The target is the Fiersviridae coat protein.

Target sequence: MAAAADLTLKNNAAANVTFNVYSVEPDAVEWIESGATSILGTSRLRVNRKIPADKSNGVYRIGGRLTRPVVNGTTGALDGTLTANFEILRPAKISVAEVDELVARFKEAVGQAIIKSAAESGAIPT

Starting minibinder: SPSSKDLENMLKELLALMKRLAAQNANTDDPAEIARIGAAVDKGFKKLQGVLKAMGARSTKRGRELYDQVEALMISIMQKIN

Predicted starting complex, target first:
Amino acid sequence: MAAAADLTLKNNAAANVTFNVYSVEPDAVEWIESGATSILGTSRLRVNRKIPADKSNGVYRIGGRLTRPVVNGTTGALDGTLTANFEILRPAKISVAEVDELVARFKEAVGQAIIKSAAESGAIPT
Amino acid sequence: SPSSKDLENMLKELLALMKRLAAQNANTDDPAEIARIGAAVDKGFKKLQGVLKAMGARSTKRGRELYDQVEALMISIMQKIN
């Protein structure tokens, strides 16, 4: 298993945003954005796992939550917090290769322009 | 680079500063004083970000507890100011 390390994400301008490791616990890791201009506007990423009681036949669960507080550029006040959640469920007998394929497709799906437009407008395609 | 004890001491100093700033903020309606307090919190926040980078995956439970207390005070002050 790889040790927890800082993450580099890309923002919408394709610039790097660093998330520093904040905590590492047996079933969860949390990162905090390092370059936010305001404490009120600091993003966090938390990833957790749930191990099934039946490790041979159960379902492993990986959950993630990314929060992005939005600070008003004029007033400095917190306008609200955007949240994105995900889960990846893996039945114990499913190979790593099949999980890798799902992850690749999930990454691509989230990045589709039509999905981003749905988040912006609150409307899904018809 | 800083030891875990050095980082904890930096966080304790930040916490003490944030407690003083919170008290000052509670006792003023002067816009100039409020602006000064906000700038001081912003300066402390940059130091807090540096501490976070230095802590990394090797952070201690005590260091994280201190970090959380500093952060909570900073958020409280800035929410009140803004």

All the structures and changes in binding described here were predicted by computation, and none was measured.

## Variant 1: F45→L/E71→K

In the starting binder, F45 on helix 2 rested against the target loop from A36 to I39, while E71 on helix 3 touched target I39 and formed a salt bridge with target R44. Bearing F45→L/E71→K, the binder was predicted to bind far less strongly.

No reliable bound arrangement emerged. Lysine may have repelled the target's arginine, and leucine may have covered less of the loop, but their effects could not be separated.

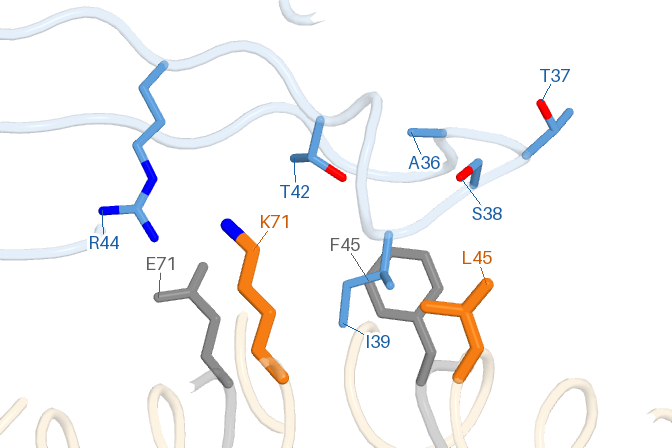
F45→L/E71→K beside target A36 to I39 and R44, with old side chains in gray, new ones in orange and target residues in blue. The close-ups each come from a single predicted structure, whose polar contacts are dashed; the text follows the consensus of the predictions, so the two can differ.

## Variant 2: S59→I

S59, in a binder loop, hydrogen-bonded to the backbone of target Y22. Predicted binding by the S59→I variant resembled that of the incumbent, the best design so far.

Isoleucine packed against Y22 instead, and binder Q49 stopped packing against target S34. The nonpolar contact may have roughly repaid the lost hydrogen bond. Serine stayed.

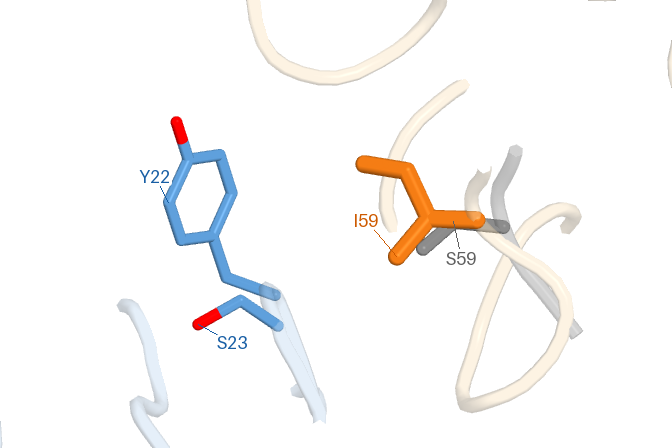
S59→I with target Y22 and S23.

## Variant 3: D68→E

On binder helix 3, D68 hydrogen-bonded to Y22, which sits in a target strand. The D68→E variant looked like a better binder in the prediction and became the incumbent.

Glutamate kept the hydrogen bond and also packed against the tyrosine. Its extra methylene probably supplied useful reach and surface without changing the charge.

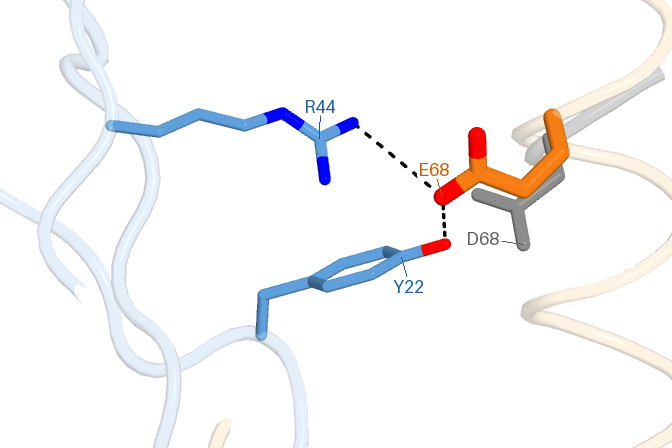
D68→E with target Y22 and R44.

## Variant 4: E71→L/M78→D

Binder E71 touched target I39 and paired with target R44, while M78, farther along helix 3, lay against target I39 and L40. The E71→L/M78→D variant probably bound worse, according to the prediction, and was dropped.

Both new residues only grazed the target, and packing against target T37, L40 and A77 was lost elsewhere. The chemistry seemed reversed, with a hydrocarbon offered to a positive charge and a carboxylate to a greasy patch, though either swap could have dominated.

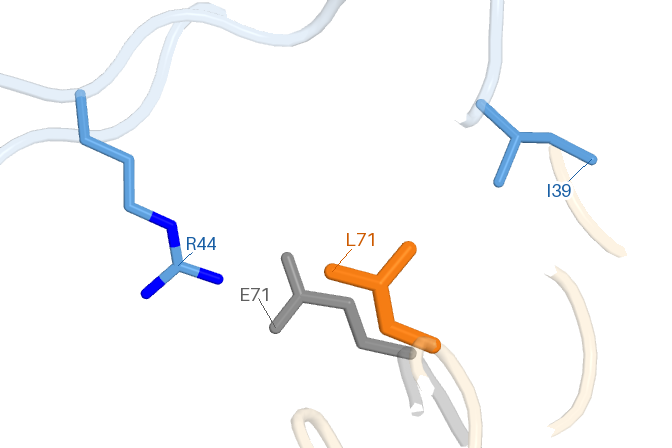
E71→L with target I39 and R44.

## Variant 5: Q79→M

Near the end of binder helix 3, Q79 leaned on target L40. With Q79→M, the complex was expected to be about as stable as before.

Methionine reached target L78 as well as L40, but a salt bridge between binder R64 and target E25 disappeared. These changes may have cancelled, or both may have mattered little. Glutamine was retained.

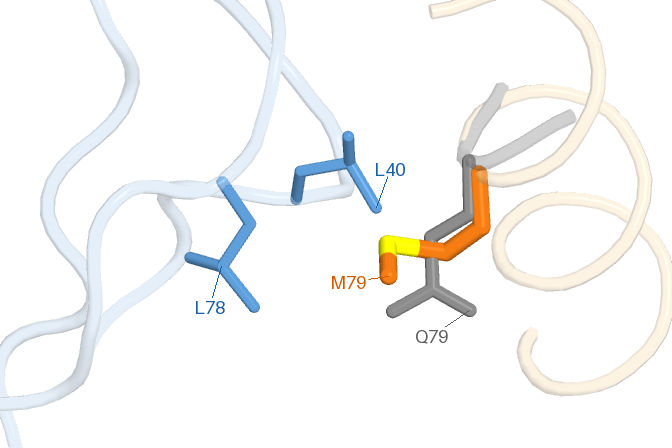
Q79→M with target L40 and L78.

## Variant 6: E68→L

The incumbent's E68 both hydrogen-bonded to target Y22 and packed against it. The prediction suggested that E68→L, taken alone, might well bind far less tightly, so glutamate stayed.

Leucine made only glancing contact with target Y22 and R44. Aspartate and glutamate could both accept a hydrogen bond here, and leucine's inability to do so probably explained much of the loss.

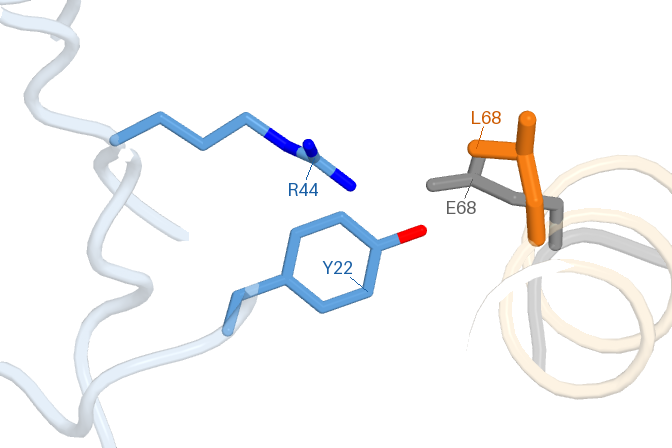
E68→L with target Y22 and R44.

## Variant 7: F45→H/Q49→T

On binder helix 2, F45 covered target T37, S38 and I39, and Q49 hydrogen-bonded to the backbone of target S34 and A36. Carrying F45→H/Q49→T, the binder was predicted to bind more strongly, and both swaps joined D68→E in the incumbent.

Histidine packed against target S38 and I39, and threonine against S34. The glutamine's hydrogen bonds were gone, as was binder M78's contact with target I39, so the contacts did not readily explain the gain. Smaller polar side chains may have suited this largely polar loop, but neither swap was tested alone.

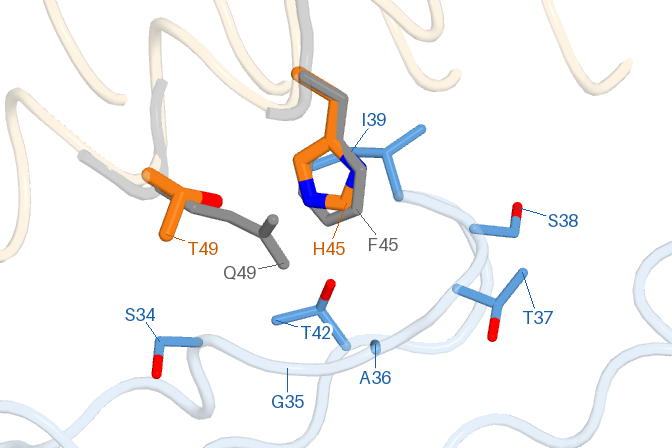
F45→H/Q49→T beside the target loop from S34 to I39.

## Variant 8: R64→K/E68→Q

R64 on binder helix 3 made a backbone hydrogen bond to target Y22 and packed against Y22 and S23. Binder E68 also held Y22 and by now formed a salt bridge with target R44. Computed binding by the R64→K/E68→Q variant trailed the incumbent's by a wide margin, and the pair was discarded.

Lysine preserved the arginine's contacts, whereas glutamine lost the salt bridge and hydrogen bond and merely brushed Y22. Binder M55 also lost its packing against that tyrosine, although binder H45 gained a hydrogen bond to the backbone of target I39. Losing the charge at position 68 seemed the likelier cause, without clearing the lysine.

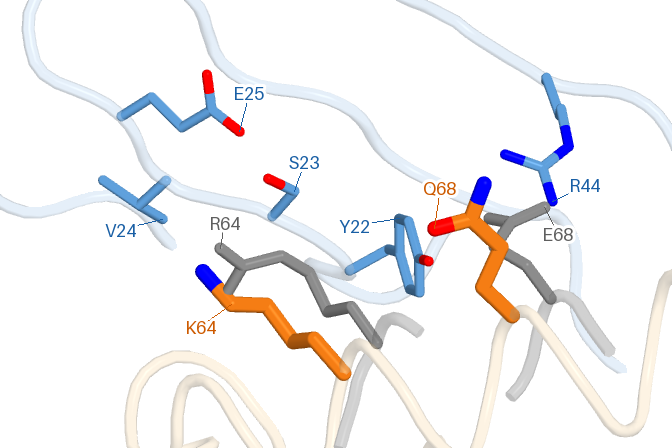
R64→K/E68→Q with target Y22 to E25 and R44.

## Variant 9: A23→V/A57→W

A23 on binder helix 1 had no lasting contact with the target, and A57, in a binder loop, only skimmed target A4, V21 and V24. As modelled, the A23→V/A57→W variant looked like a far worse binder than the incumbent and was set aside.

Valine still made no lasting contact, and tryptophan skimmed the same residues, leaving the loss unexplained at the interface. Beta-branched valine suits helices less well than alanine, so it might have disturbed the binder's own fold.

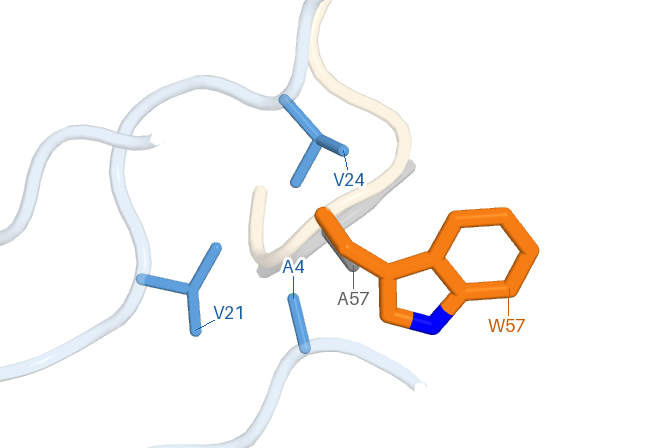
A57→W with target A4, V21 and V24.

## Variant 10: L48→F/I75→W

L48 on binder helix 2 hardly reached target I39, while I75 on helix 3 sat against target I39 and L40. The L48→F/I75→W variant probably bound far worse, by the computed result, and neither swap was kept.

The binder could not be placed on the target with confidence. The large aromatic rings may have crowded the space around I39 or pushed the binder's helices apart.

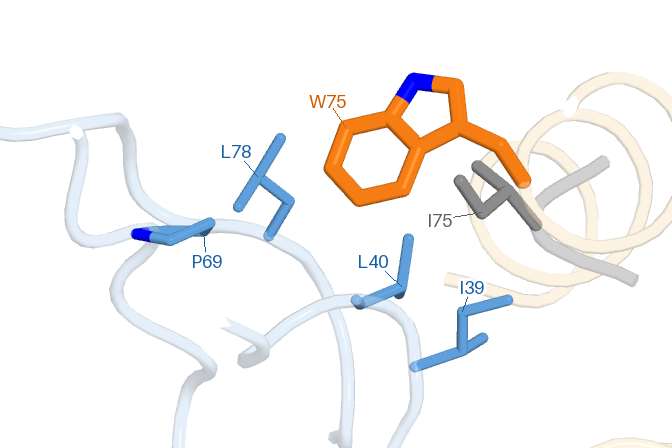
I75→W with target I39, L40, P69 and L78.

## Variant 11: L48→V/M78→V

Binder L48 lay at the fringe of target I39, and binder M78 packed against target L40. With L48→V/M78→V, the complex was expected to be far less stable, and the incumbent stood.

The bound geometry was too uncertain to yield contacts. Short, branched valines may have left gaps or weakened their helices, with no way to apportion the blame.

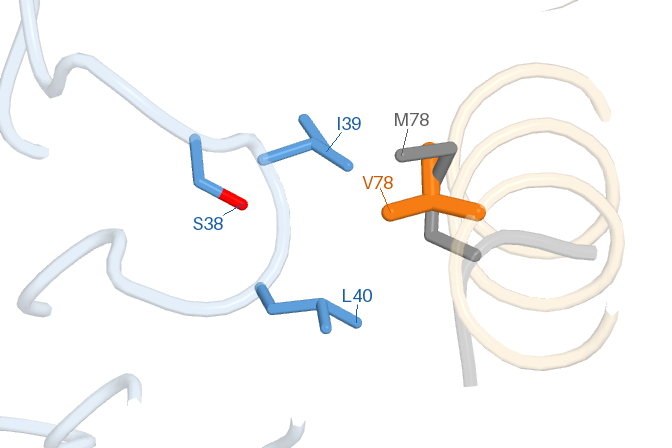
M78→V with target S38, I39 and L40.

## Variant 12: A57→W/G63→Q

Binder A57 was just within reach of target A4, V21 and V24, while G63 on helix 3 made no persistent target contact. The prediction indicated that A57→W/G63→Q might well bind more tightly, and this variant became the incumbent.

Tryptophan now packed against target V21, glutamine remained without a persistent contact, and binder E68 lost its packing against target Y22. The indole may have added hydrophobic contact, and replacing flexible glycine may have steadied the helix. Since A57→W had fared badly alongside A23→V, the tryptophan could not be credited on its own.

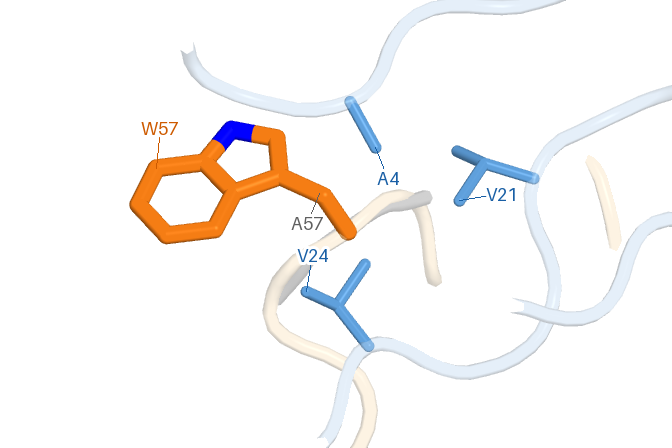
A57→W beside target A4, V21 and V24.

## Variant 13: R64→L

In this incumbent, R64 formed a salt bridge with target E25, besides its backbone hydrogen bond to target Y22 and its packing against Y22 and S23. Bearing R64→L, the binder was predicted to bind far less strongly, so arginine stayed.

Leucine kept everything but the salt bridge, and binder E68 regained its packing against Y22. Lost charge attraction was a plausible cause. However, the bridge had vanished in the Q79→M variant with no evident cost, so arginine's overall charge or its role within the binder may have mattered beyond that pairing.

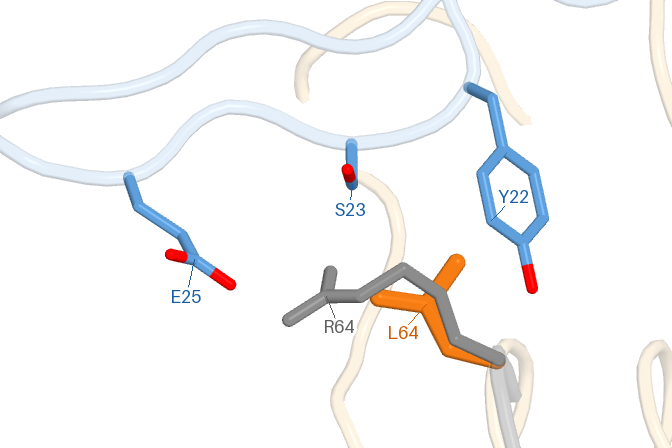
R64→L with target Y22, S23 and E25.

## Variant 14: L48→I

Binder L48 still made only marginal contact with target I39. Modelled binding by the L48→I variant was much like the incumbent's, and leucine was retained.

Isoleucine had no lasting target contact. Binder I75 lost its packing against target I39, while binder E68 gained packing against target Y22. Position 48 apparently tolerated a nonpolar residue of the same size, even a beta-branched one.

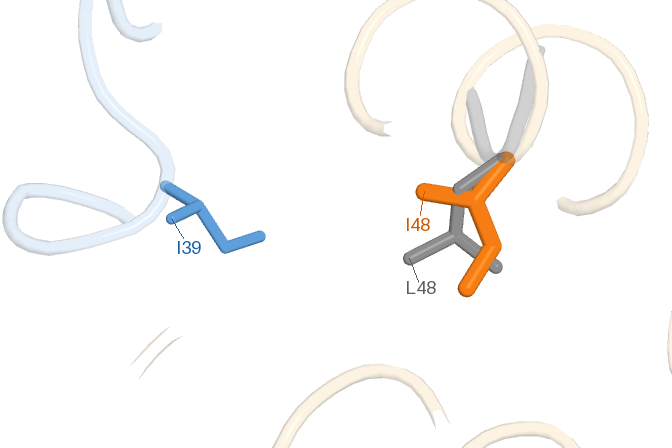
L48→I with target I39.

## Variant 15: L52→F/E71→I

L52 on binder helix 2 nestled against the target's strand residues N20, Y22 and I32, while binder E71 touched target I39 and paired with target R44. The L52→F/E71→I variant looked like a far worse binder in the prediction and was dropped.

No dependable binding arrangement was found. Phenylalanine may have been too bulky for the site, and isoleucine could not form the salt bridge. Every replacement of E71 accompanied a predicted loss, though always with a second swap.

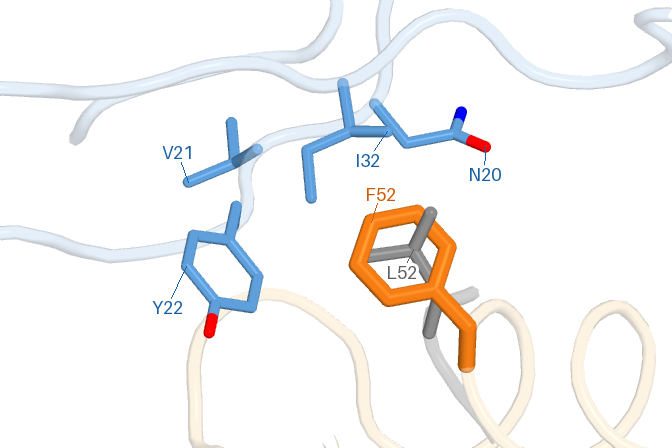
L52→F with target N20, V21, Y22 and I32.

## Variant 16: L52→K/K53→F

Binder L52 packed against target N20, Y22 and I32, and its neighbour K53 only grazed target N20 and S34. The L52→K/K53→F variant probably bound far worse, as computed, and the incumbent was unchanged.

Its position on the target was unresolved. Burying a lysine's charge against target Y22 and I32 would likely be costly, although the phenylalanine may also have contributed.

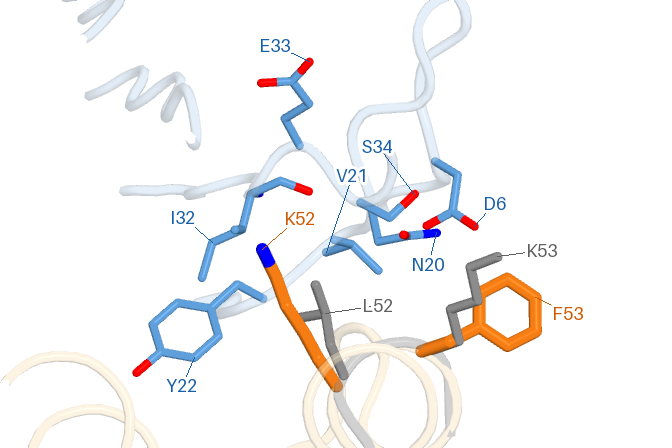
L52→K/K53→F laid onto the earlier design's pose, with target N20, Y22, I32 and S34.

## The resulting design

The best design overall carried F45→H/Q49→T/A57→W/G63→Q/D68→E and was predicted to bind far better than the starting minibinder, with a confidently modelled interface.

Final sequence: SPSSKDLENMLKELLALMKRLAAQNANTDDPAEIARIGAAVDKGHKKLTGVLKAMGWRSTKRQRELYEQVEALMISIMQKIN

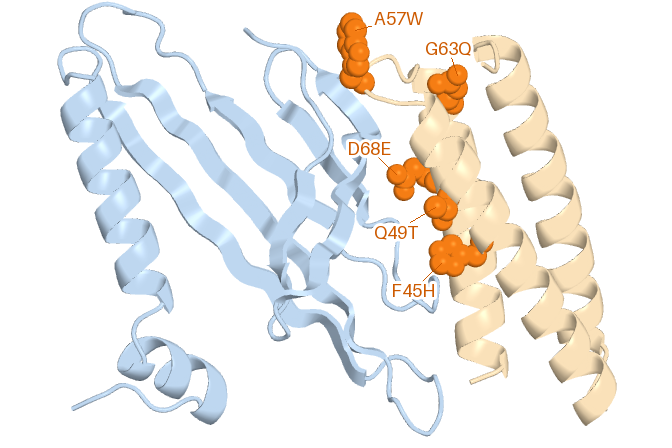
The whole final complex, with the target in pale blue, the binder in pale orange and side chains that differ from the start as orange spheres.

## What this target wants

The predictions favored a binder that surrounded target Y22. Binder L52, M55, R64 and Y67 packed against it, while S59, R64 and E68 supplied hydrogen bonds. They also favored complementary charges, with binder E68 and E71 facing target R44 and binder R64 near target E25. Single swaps gave the clearest evidence: glutamate beat aspartate and leucine at position 68, and arginine beat leucine at 64.

Target I39 and L40 were covered by medium-sized nonpolar side chains at binder positions 74, 75 and 78, with glutamine or methionine serving about equally at 79. Binder H45 with T49 was favored along the target loop from S34 to I39, as was binder W57, against target V21, together with binder Q63. Each gain belonged to the pair.

The predictions argued against removing the charges at binder positions 64 and 68. More tentatively, because the swaps came in pairs, they disfavored losing the acid at 71, an aromatic ring or positive charge at 52, aromatic bulk at 48 and 75, a short or acidic residue at 78, and valine at 23.